# A nanobody against the copper chaperone CopZ

We begin with a nanobody of 124 residues that lays its binding loops across the strands of CopZ, a copper chaperone from the Bacteroidota/Chlorobiota group.

The target: MLTIIKSEKRVQVWVFKTNIRFKKDLLLIAPLLNRTSAILNWNVDRGDVDKVLRIESLHLQAQQIIDLVQQAGYHCEELPD

The starting binder: QVQLQESGGGLVQAGGSLRLSCTVSGRTSSRYLIGWFRQAAGKGREFVAAMLNFDGYTYHTDSVKGRFTISKDSAKNTMYLQMNSLKPEDTAVYYCAHSGLGGDYGDAGEYKNWGQGTQVTVSS

Modelled complex:
């Protein structure tokens, strides 16, 4: 199978301030993020004061990720500079 | 406002190594993305590697994966590109670039501030 990949490497990285703090929060959010096929990788730095959620994605914009995380019951906003 | 200064370029034989540095100064946020791009003669700027200055995650184009490593020294506001096993096709002007958070780290158009570039020449 021939795959043309020019400019198809549109992997984006998004970072968010959240309140995902405890292991139980990860147990609730992980299935949601893991089943979202456009999310390639993610992690939460719970040691960071902002509980930074990092998302690597294809074709997802920041607001779509925010909506997804908020539906799970967690605060999510683009990380302040 | 943001100022970037590359250094460390030069002439090296195939198989050799170089370490490029990118020093970030001026008015910048505490959190940002640094990318390395390269431009060979007659070509556009090509993504090489990128790193957020506040975490350990790095991003590389496939052709340099395993050979190039991006890293940081936060005390010096400096990002490094360690280039090993250099090949003639790595010959290019290397630029560091600064962007805010979020977006396509491989798209040169998303980076707002650029260094002047440093020449890397790899002889066969």
């Amino acid at each position: 199978m021939l795959t043309i990949i020019k400019s198809e490497k549109r992997v984006q990285v998004w970072v968010f301030k959240t309140n995902i703090r405890f292991k139980k929060d990860l147990l609730l959010i992980a299935p949601l993020l893991n089943r979202t096929s456009a999310i390639l990788n993610w992690n939460v730095d719970r040691g960071d004061v902002d509980k930074v959620l990092r998302i690597e994605s294809l074709h997802l914009q920041a607001q779509q990720i925010i909506d997804l995380v908020q539906q799970a019951g967690y605060h999510c906003e683009e990380l302040p500079d | 406002q943001v100022q970037l200064q590359e250094s460390g370029g030069g002439l090296v034989q195939a198989g050799g190594s170089l370490r490029l540095s990118c020093t970030v100064s001026g008015r910048t946020s505490s959190r940002y993305l640094i990318g390395w791009f390269r431009q060979a003669a007659g070509k556009g700027r090509e993504f090489v590697a990128a790193m957020l200055n506040f975490d350990g995650y790095t991003y590389h184009t496939d052709s340099v994966k395993g050979r190039f490593t991006i890293s940081k020294d936060s005390a010096k506001n400096t990002m490094y590109l360690q280039m090993n096993s250099l090949k003639p096709e790595d010959t290019a002007v290397y630029y560091c670039a600064h962007s805010g958070l979020g977006g396509d780290y491989g798209d040169a158009g998303e980076y707002k501030n650029w260094g002047q570039g440093t020449q890397v020449t790899v002889s066969s």

Every structure here, and every gain or loss in binding, is computed rather than measured. Numbering runs sequentially along each chain, without an antibody scheme.

In the binder's CDR3, G103 makes a backbone-to-backbone hydrogen bond with target V13. Around it, L101 rests against target V15 and L79, Y105 lies along target V11, Q12 and V13, and D104 forms a salt bridge with target R10. CDR2 brings the rings of F54, Y57 and Y59 to the surface, while in CDR1, R31 pairs with target D48 and D50.

## D104->Y/A108->E

When D104->Y/A108->E is introduced into the starting design, our current lead, predicted binding declines sharply. The variant has no reliable pose. Tyrosine cannot keep the salt bridge to target R10, and A108 had no stable contact to lose, but this pair alone cannot assign blame.

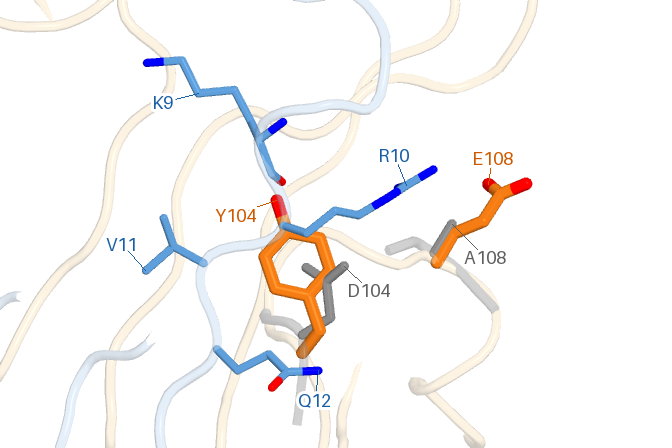
D104->Y/A108->E is laid onto the earlier pose near target R10, V11 and Q12, with old side chains gray, new ones orange and target residues blue. Only one of the repeated predictions is pictured each time, with dashes for its possible hydrogen bonds; a bond that most other predictions lack is treated as absent in the text.

## D104->Y

Now the binder is altered by D104->Y alone, and its predicted grip is greatly loosened. Again it finds no definite position. In this background, then, replacing the acid beside target R10 with a neutral ring is enough to do the damage.

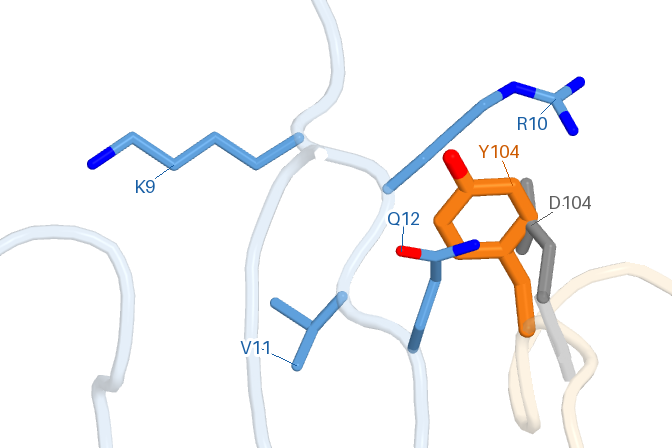
D104->Y is shown beside target K9, R10, V11 and Q12.

## L101->R

The complex bearing L101->R is likely far looser than with the current lead. Leucine sat against target V15 and L79, and the arginine variant cannot be placed with confidence. Presumably this nonpolar patch offers a charged group little in return for shedding water.

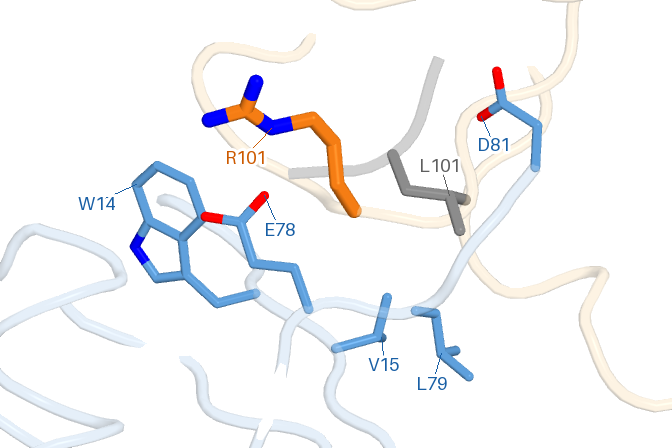
L101->R is shown with target V15, E78, L79 and D81.

## D55->N/Y57->W

D55->N/Y57->W seems to diminish predicted affinity severely. Binder Y57 leaned on target N43 and R54, while D55 only grazed R54. The larger ring may fit poorly, or the lost charge may matter, but the substitutions come together and leave no trustworthy pose to inspect.

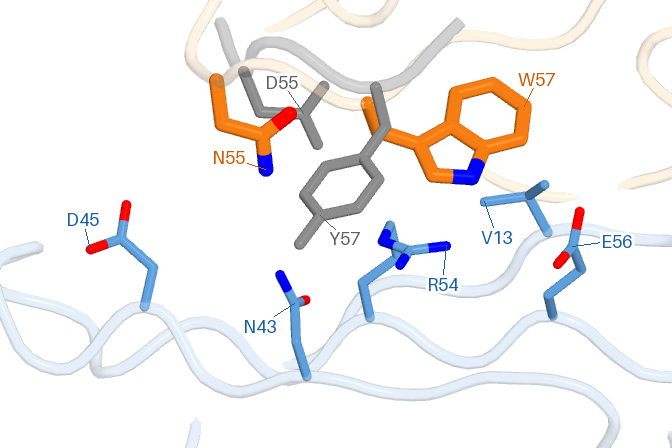
D55->N/Y57->W appears near target N43, D45 and R54.

## S30->D/L101->V

With S30->D/L101->V in the current lead, computed binding falls steeply, and the binder's placement becomes uncertain. Valine may be too short to reach target V15 and L79 as leucine did. Binder S30 just brushed target D81, so an aspartate there could also be repelled.

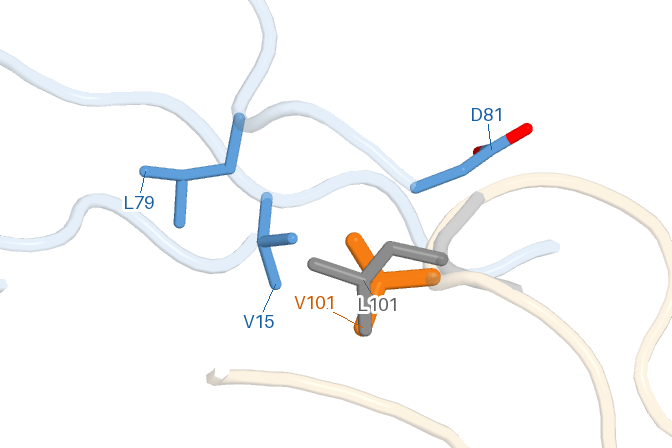
L101->V is shown with target V15, L79 and D81.

## D104->Y/G106->S

We alter the binder by D104->Y/G106->S, and its modelled grip is greatly tightened. Y104 now lies against target R10, V11 and Q12 and hydrogen bonds to target H59. Target R10 loses binder D104 as its salt-bridge partner but gains binder D107.

Recall that the tyrosine alone fared badly, so G106->S makes the difference, even though serine has no lasting target contact. It is less flexible than glycine and may favor a loop shape that presents both Y104 and D107. We have not seen what the serine does alone. Both substitutions go forward in the new current lead.

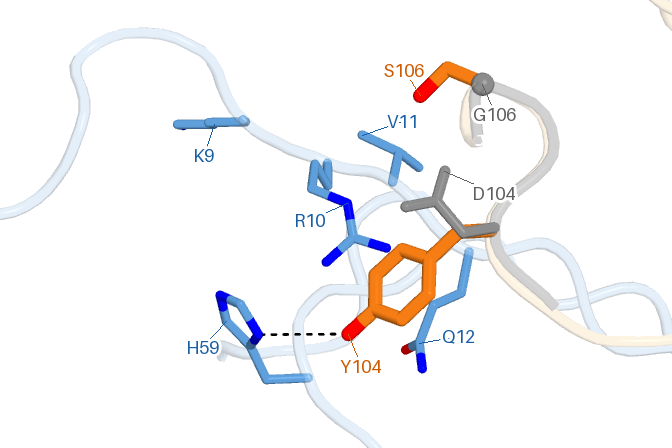
D104->Y/G106->S is shown with target R10, V11, Q12 and H59.

## S29->G/Y104->W

With S29->G/Y104->W, the complex is likely much looser than with the current lead, and no clear pose emerges. Tryptophan is bulkier than tyrosine and may not reproduce its hydrogen bond to target H59. Glycine, meanwhile, removes a side chain where the binder met target D81. Either could contribute.

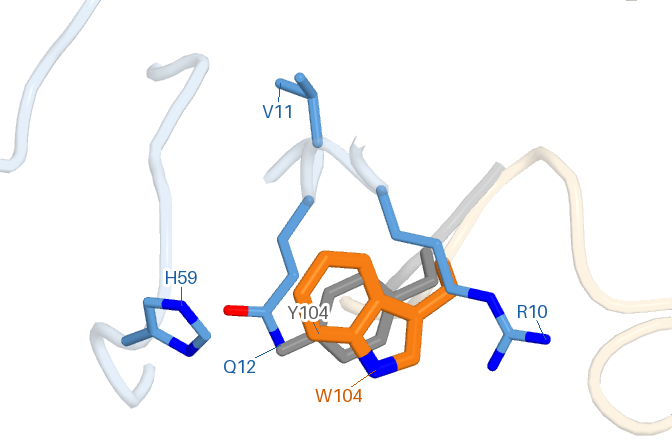
Y104->W appears beside target R10, V11, Q12 and H59.

## D55->Y/Y59->L

D55->Y/Y59->L appears to cut computed affinity heavily, leaving the binding geometry unresolved. Binder Y59 touched target V13 and E56 and hydrogen bonded to target R54, a bond that leucine's side chain cannot make. The other substitution puts a large ring where a small acid skirted R54.

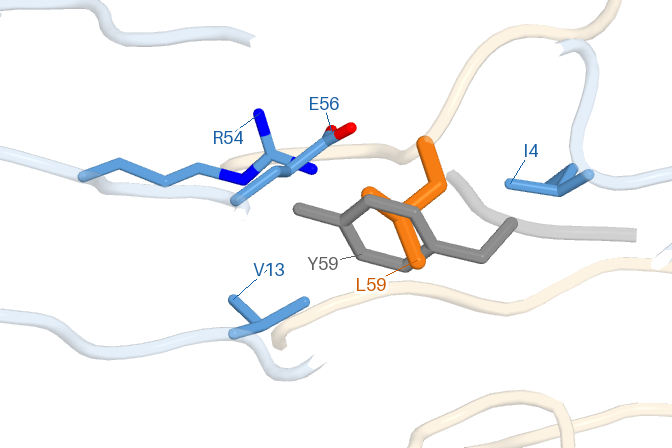
Y59->L is shown with target V13, R54 and E56.

## Y59->M/G103->L

When Y59->M/G103->L enters the current lead, predicted binding drops a long way, with no dependable pose. Methionine gives up the ring and hydroxyl of Y59. Binder G103 brought its backbone right up to target V13, and a leucine side chain may obstruct so close an approach. We cannot separate these effects.

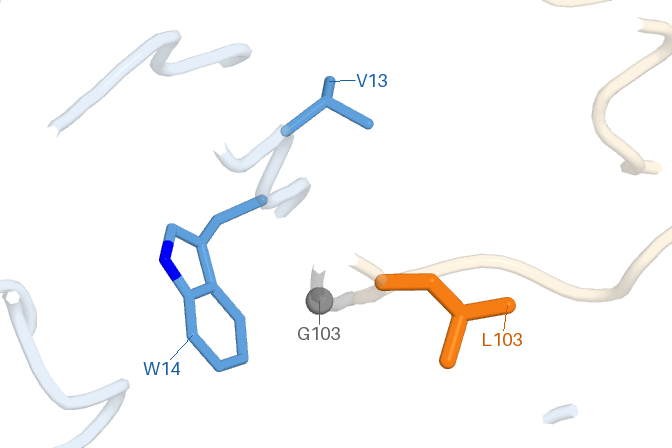
G103->L is shown next to target V13 and W14.

## K112->R

The binder next receives K112->R, and its expected grip is much loosened. Neither lysine nor arginine holds a contact with the target here. Binder Y104 loses its hydrogen bond to target H59, which suggests an indirect effect on CDR3, but the contacts hardly explain so large a decline.

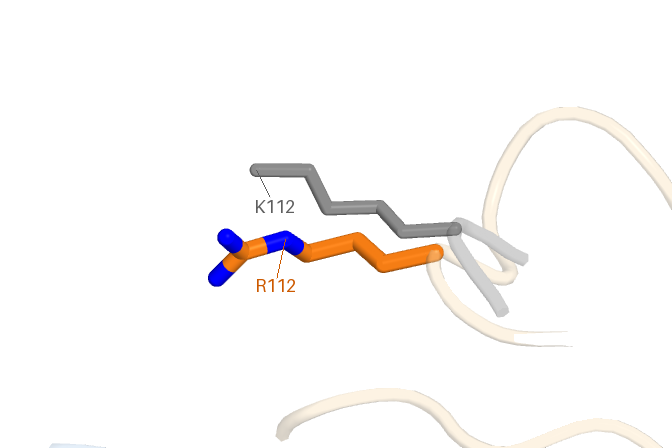
K112->R is shown with no target residue close enough to draw.

## Y59->A/Y105->W

The complex carrying Y59->A/Y105->W is likely far looser than the current lead's. Alanine abandons target V13, R54 and E56 and only skims V11. W105 keeps a backbone hydrogen bond with target V11 and still meets V11 and V13, but loses Q12.

The changes spread, too: binder F54 comes away from target V15, and binder Y104 from target V11. A new salt bridge between binder D55 and target R54 apparently cannot make up for all this.

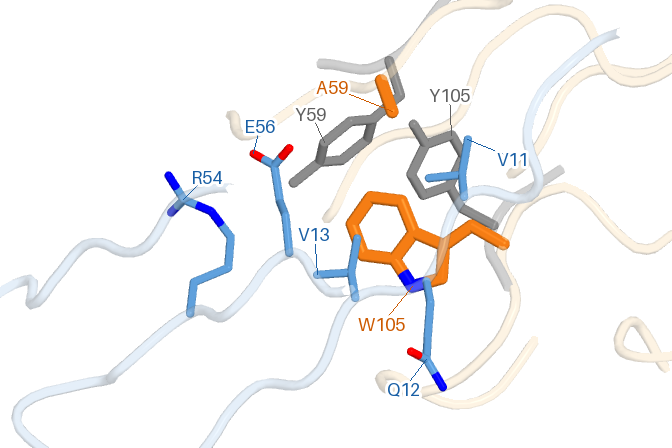
Y59->A/Y105->W appears with target V11, Q12, V13, R54 and E56.

## L52->V

L52->V seems to diminish modelled affinity greatly, and the binder no longer settles convincingly. Leucine made only glancing contact with target V13, V15 and R54, which explains little. Perhaps it supports neighboring binder side chains in a way the shorter, beta-branched valine cannot.

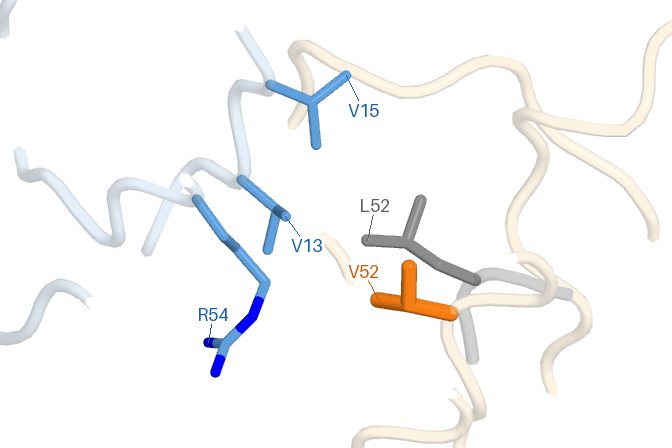
L52->V is shown near target V13, V15 and R54.

## D55->T

When we introduce D55->T, predicted binding declines, though less drastically. Aspartate lay at the fringe of target R54, and threonine makes no stable contact. Binder L52 now meets target R54, binder F54 meets target V52, and binder Y59 hydrogen bonds to target E56, while Y104 loses its bond to target H59. Losing that bond, or the negative charge near R54, may outweigh the additions.

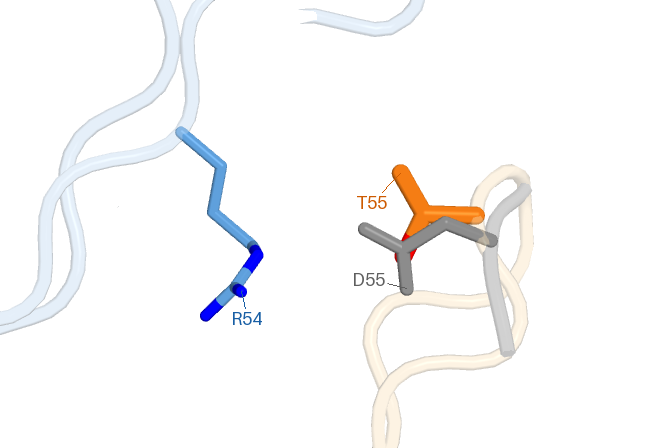
D55->T is shown beside target R54.

## I34->M/E110->N

The binder is altered by I34->M/E110->N, and its predicted grip is tightened. Neither position engages the target steadily, before or after. Elsewhere, hydrogen bonds appear from binder T61 to target E8 and from binder Y104 to the backbone of target L58. The binder may sit a little differently, though we cannot credit either substitution alone. Both join the current lead.

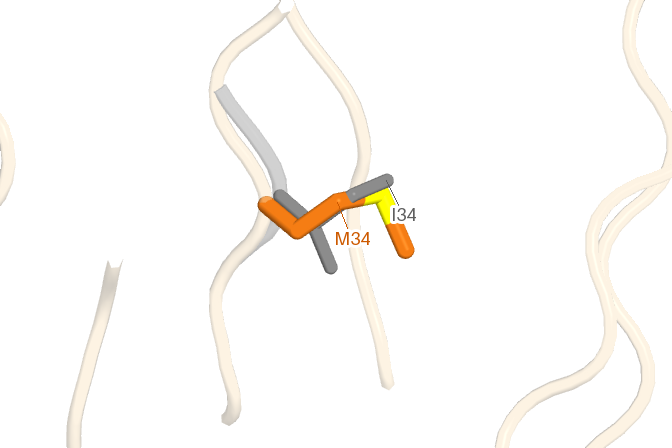
I34->M is shown with no target residue near enough to draw.

## S99->R

The complex bearing S99->R is likely tighter than with the current lead. Arginine, like the serine before it, has no persistent target contact. Binder L101 gains a backbone hydrogen bond to target D81 and binder Y59 settles against target V13 again, while Y104 lets go of target L58. The benefit is plausibly indirect, through the shape of CDR3. This variant becomes the current lead.

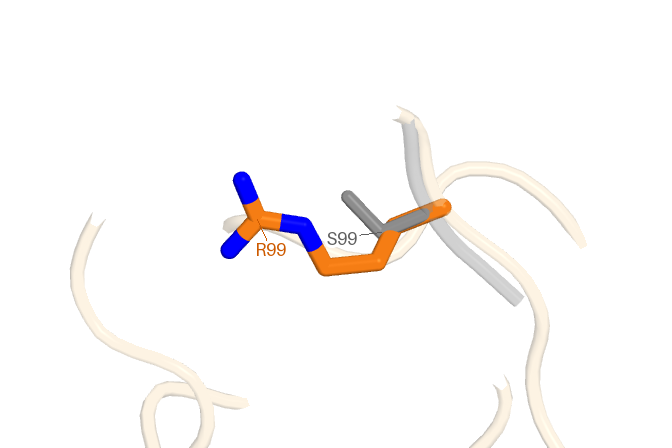
S99->R appears without any target residue in drawing range.

## Y105->E/S106->T

Y105->E/S106->T seems to reduce predicted affinity drastically, and no credible pose remains. Glutamate puts a charge where a ring covered target V11, Q12 and V13. Binder S106 scarcely reached target R10, but we have seen this position matter without direct contact, so threonine may share the blame.

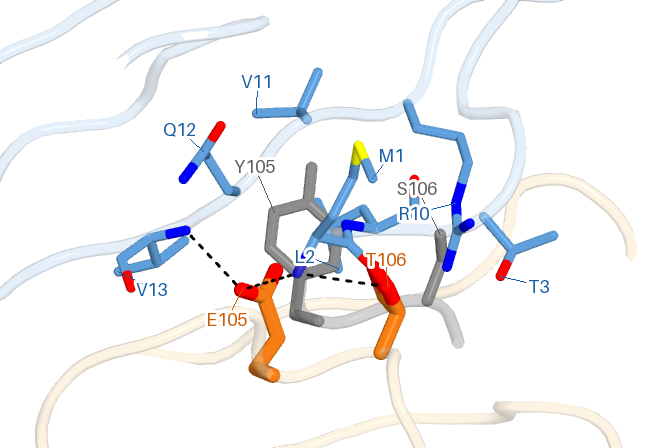
Y105->E/S106->T is shown with target R10, V11, Q12 and V13.

## G102->R

When G102->R is introduced, computed binding declines steeply, and the binder's position is left in doubt. Glycine lightly touched target V13 and W14. Arginine may lack room there, or may disturb the backbone pairing of its neighbor G103.

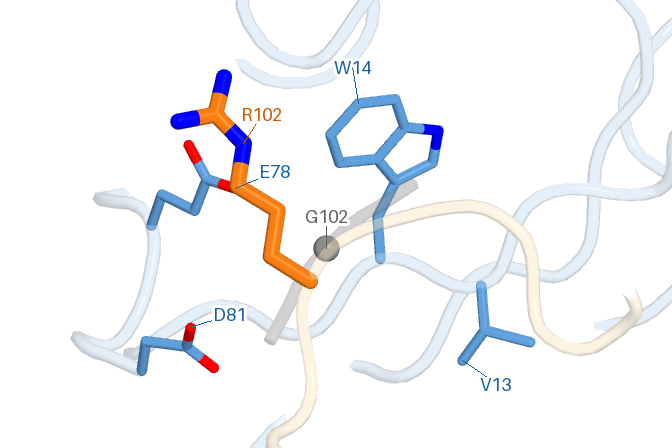
G102->R appears near target V13, W14, E78 and D81.

## The resulting design

The best design overall carries I34->M/S99->R/D104->Y/G106->S/E110->N. It is predicted to bind far better than the start, with a confidently modelled interface.

Its sequence: QVQLQESGGGLVQAGGSLRLSCTVSGRTSSRYLMGWFRQAAGKGREFVAAMLNFDGYTYHTDSVKGRFTISKDSAKNTMYLQMNSLKPEDTAVYYCAHRGLGGYYSDAGNYKNWGQGTQVTVSS

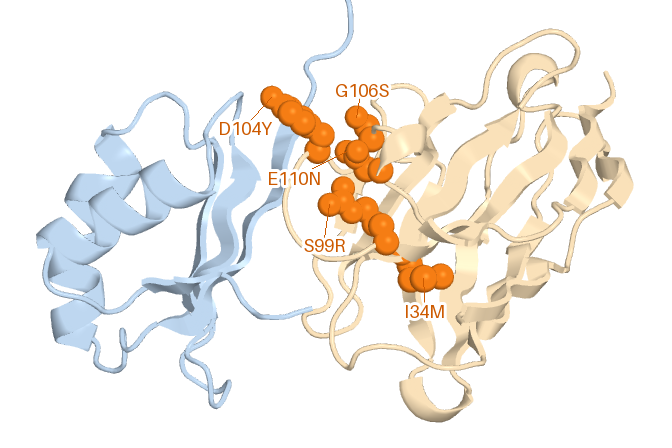
The whole final complex shows the target in pale blue and the binder in pale orange, with side chains that differ from the start as orange spheres.

So what does CopZ want from a binder? The predictions favor a CDR3 that runs close along the target's strand, with glycines at 102 and 103 and a backbone hydrogen bond to target V13. They favor tyrosines at 104 and 105 over target R10 through V13, provided serine accompanies them at 106, with the acidic D107 answering target R10.

Around that core, the favored binder keeps nonpolar L101 and F54 against target V15 and L79, the rings and hydroxyls of Y57 and Y59 around target R54, and positive R31 beside target D48 and D50. Binder positions with little or no direct contact count as well: the predictions prefer R99, the M34 and N110 pair, and the original L52, D55 and K112.

They disfavor arginine at binder positions 101, 102 and 112, and tyrosine at 104 while 106 remains glycine. Every variant that replaces an interface tyrosine also fares much worse, even with tryptophan, although each carries a second substitution that may share responsibility.